The target is a DUF3168 domain-containing protein from Rhodospirillales, possibly one domain of it.

Target sequence: MSPDASLAVQGAVFALLAADSGLGALIGPRLHDRRPEGAGFPHVVIGEASCLPDDSCTRAGQVHVLTLHAWSRYRGRAEAKRILAAMTAALHRQVPVLGGAHACVQARVTYGAVLDDGDGVTTHGVLRLRVVTEAITPHTT

Starting binder sequence: DEEREKIEEIAELLEEFFEEEADEEEIEKIKKQLEKNGSVDVFFYVEGELVVQELDPDQLLEVLERVKRRRQ

Predicted starting complex, target first:
Amino acid sequence: MSPDASLAVQGAVFALLAADSGLGALIGPRLHDRRPEGAGFPHVVIGEASCLPDDSCTRAGQVHVLTLHAWSRYRGRAEAKRILAAMTAALHRQVPVLGGAHACVQARVTYGAVLDDGDGVTTHGVLRLRVVTEAITPHTT
Amino acid sequence: DEEREKIEEIAELLEEFFEEEADEEEIEKIKKQLEKNGSVDVFFYVEGELVVQELDPDQLLEVLERVKRRRQ
């Protein structure tokens, strides 16, 4: 049985971002797991996540893909780019401690984009993070 | 026209690249920015390396085709 590590992964990602001083200087406390009504700018939302079994024949594991969103109303794209760079620095190639029955093997940023949101004033940053986890084996062989 | 067809090809490759993570609104924003500005601010980490930022349609096609070849 391979219990779902998704909650632990989300918690670890939130903790890494919340603790990062570079990101904090850009967004303050405006890190959310759901976009709040009337959110101040800039802010980051940890959005949708998916989880698939890892097909490695020697490991019980999962591949998680998380989408992170940044929203900015600074003139131009610079603020959104800085936020994405700060999130990348906080997350790329990190091995956060998940606890319990799961271990993180690696977290990697795979893609990012800085896009117009369609309202003429808001810039939407997107970042995708791939996290590989494996179940902790209770005994040595 | 040719540019519009190229942008539609990019959209198809992006859907393939994102797999289950594909988001129609995100892809539509990419298409609109390519149509309006002739480029889009995207970057990819391929094998742990940052590949490019601010790509025109030809550059974006090349990156997506390279990623597709490495997957299969």
């Amino acid at each position: 049985m391979s219990p779902d590590a998704s909650l632990a992964v989300q918690g670890a990602v939130f903790a890494l971002l919340a603790a990062d001083s570079g990101l904090g200087a850009l967004i303050g406390p405006r890190l959310h797991d759901r976009r709040p009504e009337g959110a101040g700018f800039p802010h980051v939302v940890i959005g949708e996540a998916s989880c698939l079994p890892d097909d490695s024949c020697t490991r019980a594991g999962q591949v998680h893909v998380l989408t992170l969103h940044a929203w900015s109303r600074y003139r131009g794209r610079a603020e959104a780019k800085r936020i994405l760079a700060a999130m990348t620095a906080a997350l790329h190639r990190q091995v956060p401690v998940l606890g319990g029955a799961h271990a993180c093997v690696q977290a990697r940023v795979t893609y990012g984009a800085v896009l117009d949101d369609g309202d003429g004033v808001t810039t939407h940053g997107v970042l995708r993070l791939r996290v590989v986890t494996e179940a902790i084996t209770p005994h040595t062989t | 026209d040719e540019e519009r067809e190229k942008i539609e090809e990019i959209a198809e490759l992006l859907e393939e690249f994102f797999e289950e993570e594909a988001d129609e609104e995100e892809i539509e924003k990419i298409k609109k920015q390519l149509e309006k500005n002739g480029s889009v601010d995207v970057f990819f980490y391929v094998e742990g390396e940052l590949v490019v930022q601010e790509l025109d349609p030809d550059q974006l096609l090349e990156v997506l085709e390279r990623v597709k070849r490495r997957r299969q």

All structures here are computed, and every gain, loss or tie in binding is a prediction rather than a measurement.

The first candidate has arginine in place of the binder's Lys36, alanine in place of Phe43 and leucine in place of Phe44. It is predicted to bind far worse than the starting design, which remains the reference, and has no reliable pose. The phenylalanines sat on the first strand, Phe43 against target Leu84, Gly112 and Leu127, and Phe44 against target Tyr111. Shrinking both may remove too much packing.

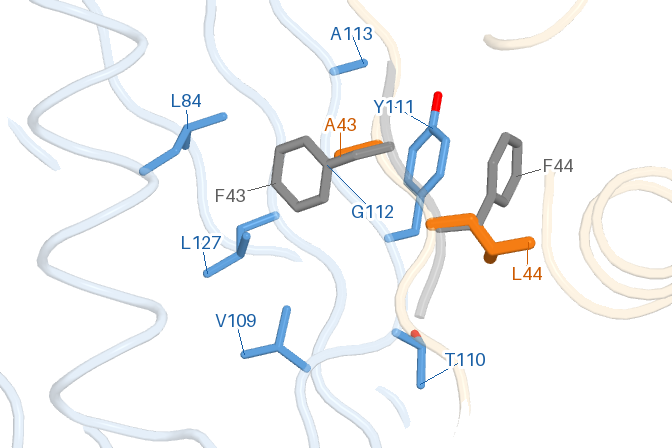
Alanine for Phe43 and leucine for Phe44 near target Leu84, Tyr111 and Leu127, with old side chains gray, new ones orange and target residues blue. In every panel, a dashed line is a polar contact in that particular model; the text counts only contacts that most of the models share.

With tyrosine in place of Lys29, the modelled interaction gets much weaker, and the binder cannot be placed confidently. From the second helix, the lysine lay against target Leu115, formed a salt bridge with Asp117 and hydrogen-bonded to His124. Tyrosine probably lacks the charge and flexibility this spot needs.

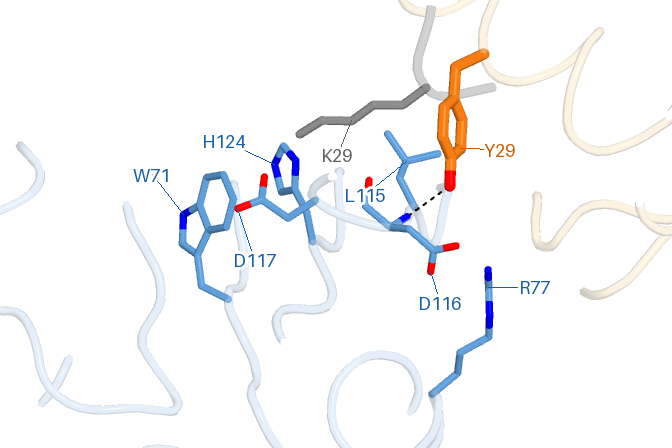
Tyrosine for Lys29 near target Leu115, Asp117 and His124.

Isoleucine in place of Gln33, with alanine in place of Phe43, is much less likely to bind, by the model. No dependable pose emerges. The glutamine hydrogen-bonded to the backbone of target Asp116, which isoleucine's side chain cannot do, but its share of the loss is unknown.

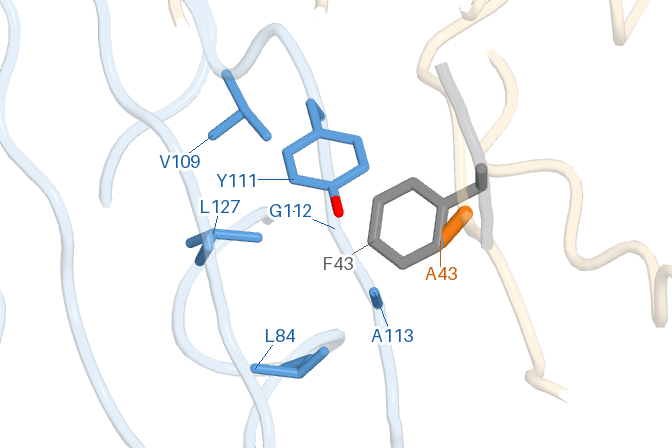
Alanine for Phe43 near target Leu84, Gly112 and Leu127.

Arginine in place of Glu15 leaves predicted binding about the same, and the reference stands. Neither side chain keeps contact with the target, which may be why this first-helix position tolerates a charge reversal.

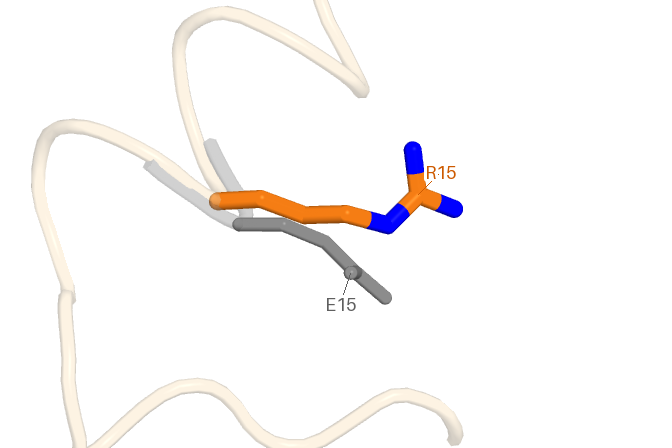
Arginine for Glu15, with no target residue close enough to draw.

Alanine in place of Phe43 and isoleucine in place of Val52 are together predicted to stabilize the complex, and become part of the reference. Ala43 gives up the ring's packing but keeps its backbone pairing with target Gly112, while Ile52 has no steady target contact. The binder's Tyr45 now reaches target Arg93 and Arg108, and its Leu50 meets target His92. The strands may settle better, though neither substitution can be credited alone.

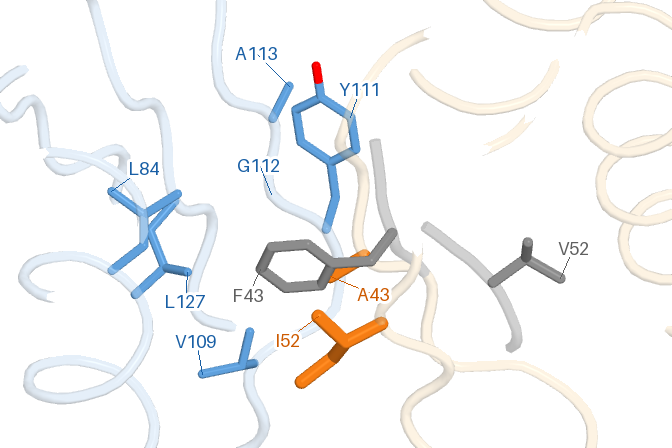
Alanine for Phe43 and isoleucine for Val52, with target Leu84, Gly112 and Leu127.

The next candidate carries leucine in place of Glu21, phenylalanine in place of Ala43 and glutamine in place of Leu50. It is predicted to bind worse. Leu21, in a loop, finds target Thr110 and Tyr111 but lacks the glutamate's hydrogen bond to target Ser50. Polar Gln50 loses the leucine's packing on target His92 and Val109, and the restored ring at 43 apparently does not compensate.

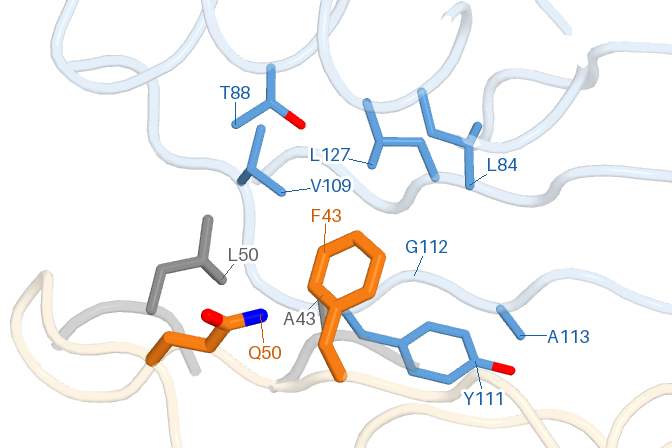
Phenylalanine for Ala43 and glutamine for Leu50 near target Val109, Tyr111 and Leu127.

Aspartate in place of Glu26, with leucine in place of Phe44, is predicted to destabilize the complex severely. The pose becomes uncertain. Glu26 hydrogen-bonded to target Tyr111 and formed a salt bridge with Arg128, and the shorter aspartate may not reach them. The Phe44 ring also leaves the same tyrosine, so either loss could be responsible.

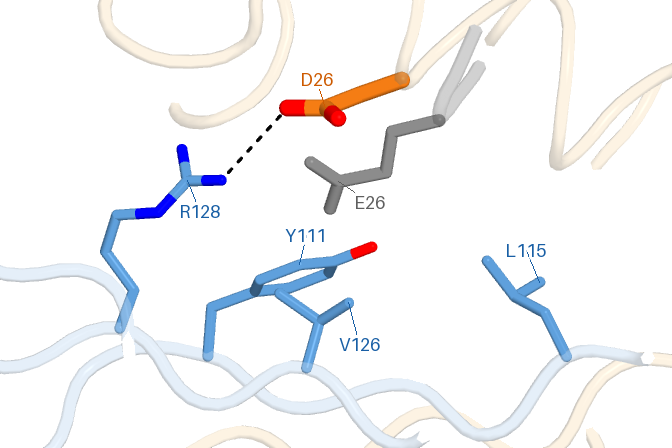
Aspartate for Glu26 near target Tyr111, Val126 and Arg128.

With serine in place of Asp1, arginine in place of Lys36 and isoleucine in place of Val67, the modelled interaction gets stronger. All three enter the reference. Only Arg36, on the second helix, engages the target, forming a salt bridge with Asp116 that lysine did not hold. That is a plausible cause, although it is not tested separately.

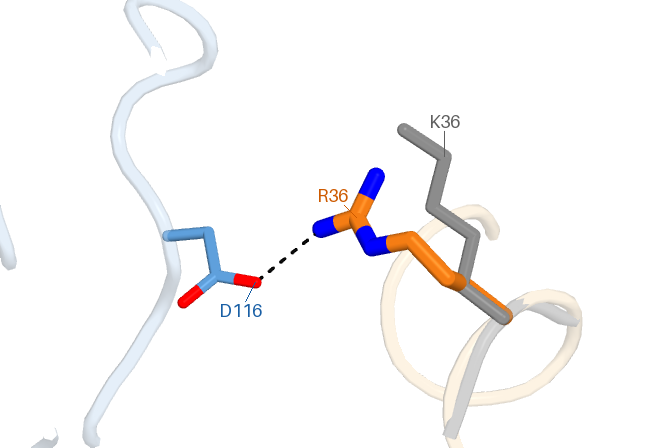
Arginine for Lys36 beside target Asp116.

Proline in place of Glu19 is predicted to bind far worse. Neither residue holds a target contact, but the binder's Phe17 leaves target Tyr111 and its Glu21 loses the hydrogen bond to target Ser50. Proline's rigid backbone probably distorts the loop between them.

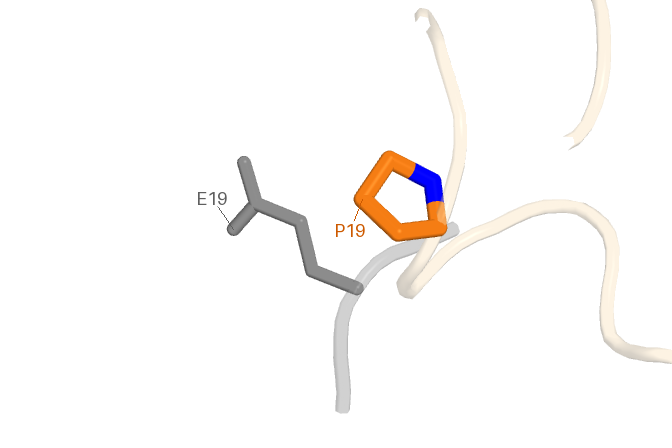
Proline for Glu19, with no target residue in drawing range.

A candidate with leucine in place of Phe17 and phenylalanine in place of Arg36 is, by the model, far less likely to bind. The smaller Leu17 no longer rests on target Tyr111, and uncharged Phe36 forfeits the salt bridge to target Asp116. The binder's Glu21 and Glu26 also lose hydrogen bonds, suggesting a wider disturbance.

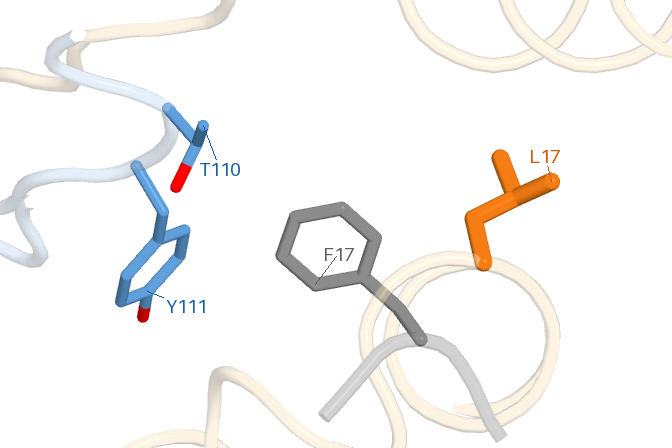
Leucine for Phe17 near target Thr110 and Tyr111.

Methionine in place of Ala43 makes no real difference to predicted binding and is not kept. It adds contact with target Tyr111 and preserves the backbone pairing, while the binder's Gly48 loses a hydrogen bond to target Arg93. Gains and losses may cancel.

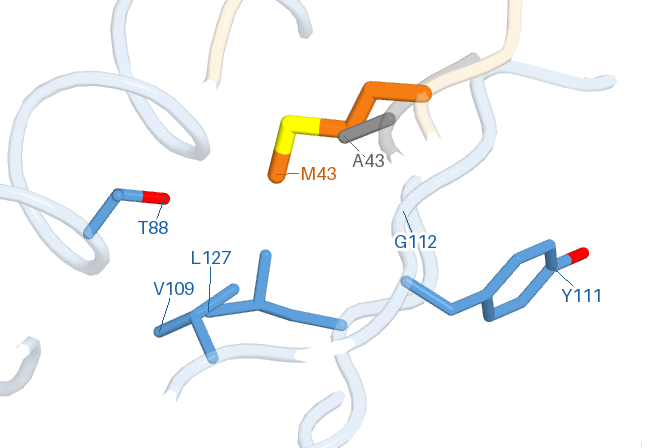
Methionine for Ala43 near target Tyr111 and Gly112.

Tryptophan in place of Phe18, serine in place of Glu21 and leucine in place of Ala43 make the modelled interaction weaker. Trp18 lies against target Tyr111 and Arg128, and Leu43 also reaches the tyrosine. Short Ser21, however, only grazes target Ser50 and Val65, so the lost glutamate contacts may outweigh the extra packing.

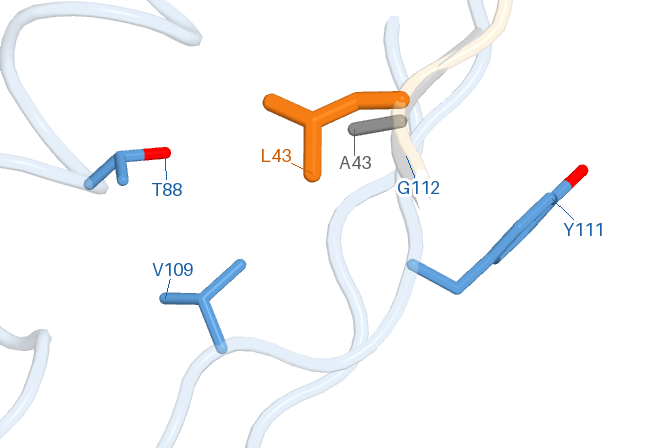
Leucine for Ala43 near target Tyr111 and Gly112.

Glycine in place of Glu20, with tyrosine in place of Asn37, is predicted to destabilize the complex greatly. No trustworthy pose is found. Glu20 only brushed target Leu52, and Asn37 target Arg77 and Asp116, so lost contacts explain little. Glycine may loosen the loop, or tyrosine may crowd the interface edge.

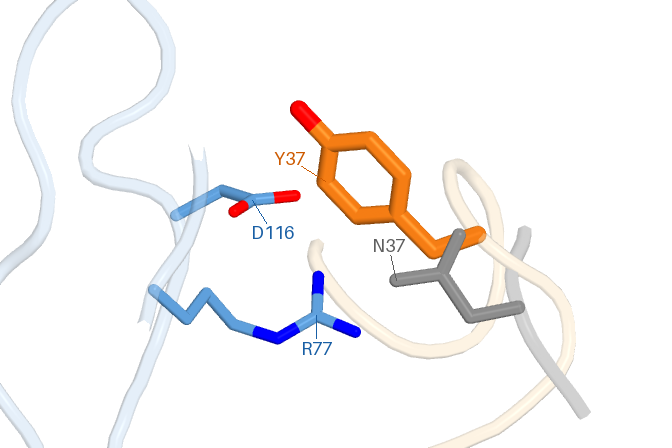
Tyrosine for Asn37 near target Arg77 and Asp116, laid onto the reference pose.

Predicted binding holds steady with leucine in place of Glu20, and the reference is unchanged. Like the glutamate, leucine merely skims target Leu52, so its hydrophobic surface seems to go unused.

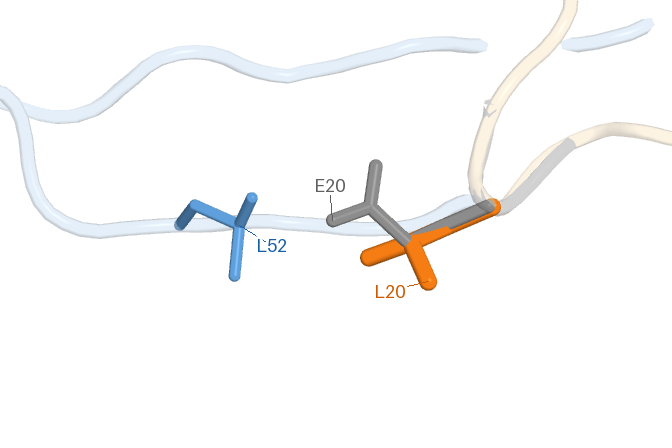
Leucine for Glu20 near target Leu52.

Leucine in place of Ile30 and histidine in place of Ala43 give a candidate predicted to bind worse. Leu30 still meets target Leu115, and His43 adds packing and a hydrogen bond at target Thr88. The binder's Glu26, though, loses its hold on target Tyr111, which may cost more than the histidine adds.

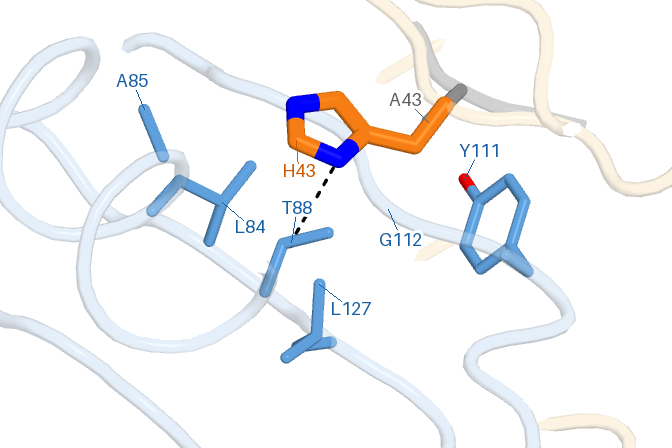
Histidine for Ala43 near target Leu84, Thr88 and Gly112.

With tryptophan in place of Ile30, the design is more likely to bind, by the model, and becomes the reference. Isoleucine touched only target Leu115. From the same site on the second helix, the indole spans target Tyr111, Ala113 and Leu115 and hydrogen-bonds to the tyrosine. A broad ring with a hydrogen-bond donor appears well matched to this patch of sheet.

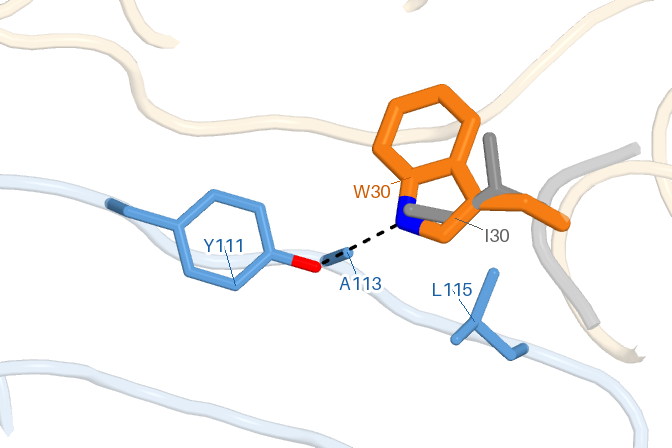
Tryptophan for Ile30 against target Tyr111, Ala113 and Leu115.

Glycine in place of Glu26, isoleucine in place of Lys29 and serine in place of Glu54 make the modelled interaction much weaker. The binder has no well-defined placement. Salt bridges to target Arg128, Asp117 and Arg77, respectively, are removed at once, and glycine may also unsettle the second helix.

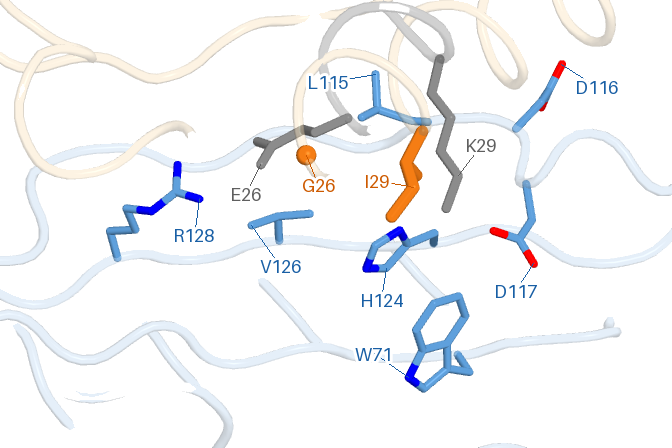
Isoleucine for Lys29 and glycine for Glu26 near target Asp117, His124 and Arg128, laid onto the reference pose.

Lysine in place of Phe18, alanine in place of Gln33 and methionine in place of Leu50 are predicted to destabilize the complex. Lys18 trades packing on target Tyr111 for a probably repulsive position near Arg128. Ala33 drops the hydrogen bond to target Asp116, and the binder's Glu21 loses its contacts. Met50 keeps the leucine's partners, making it the least likely cause.

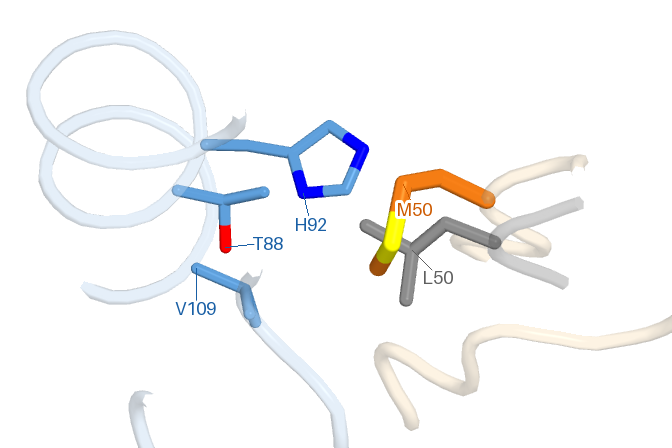
Methionine for Leu50 near target His92 and Val109.

A candidate with aspartate in place of Asn37, leucine in place of Val40 and threonine in place of Val42 is predicted to bind much worse. All three original residues touched the target only lightly. Thr42 gains a hydrogen bond to the backbone of target Val114, but the pose shifts, pulling the binder's Glu21 off its partners and bringing its Arg36 near the like-charged target Arg77. Which substitution drives the shift is unclear.

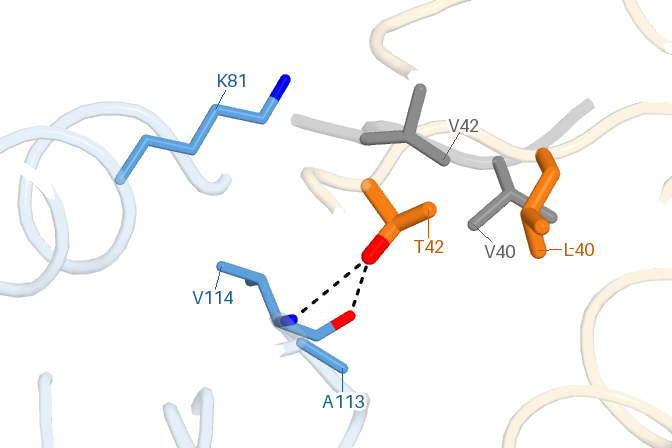
Threonine for Val42 and leucine for Val40 near target Lys81, Ala113 and Val114, with the old binder laid onto the new pose.

The best design overall is the tryptophan candidate, which carries Ser1, Trp30, Arg36, Ala43, Ile52 and Ile67. It is predicted to bind far better than the start, with a confidently modelled interface, although the Arg36 salt bridge is no longer a steady contact.

Final binder sequence: SEEREKIEEIAELLEEFFEEEADEEEIEKWKKQLERNGSVDVAFYVEGELVIQELDPDQLLEVLERIKRRRQ

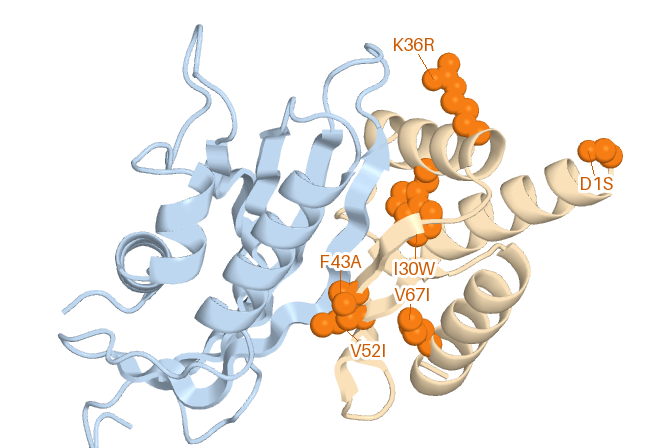
The final complex, with the target pale blue, the binder pale orange and side chains that differ from the start as orange spheres.

The predictions favor a binder that extends the target's sheet, pairing the backbone of its residues 41, 43 and 45 with target Val114, Gly112 and Thr110. Alanine suffices at 43, and larger side chains bring no predicted gain. Target Tyr111 is best surrounded by aromatic rings from binder positions 17, 18, 30 and 44, with tryptophan at 30 the one improvement traced to a single substitution. Tyr45 and a hydrophobic residue at 50 cover the area around target His92.

Around this core, the favored design places long acidic side chains at 21 and 26 toward target Ser50 and Arg128, lysine at 29 toward target Asp117, and glutamine at 33 toward the target's Asp116 backbone. Its Asp41 and Glu54 face target Arg77, with Asp41 also reaching Lys81. Apart from Lys29, the evidence for these comes from combined substitutions or contacts alone. The predictions argue against proline at 19 and tyrosine at 29 and, less directly, against shrinking the rings around target Tyr111, removing salt bridges, or placing positive charge beside the target's arginines.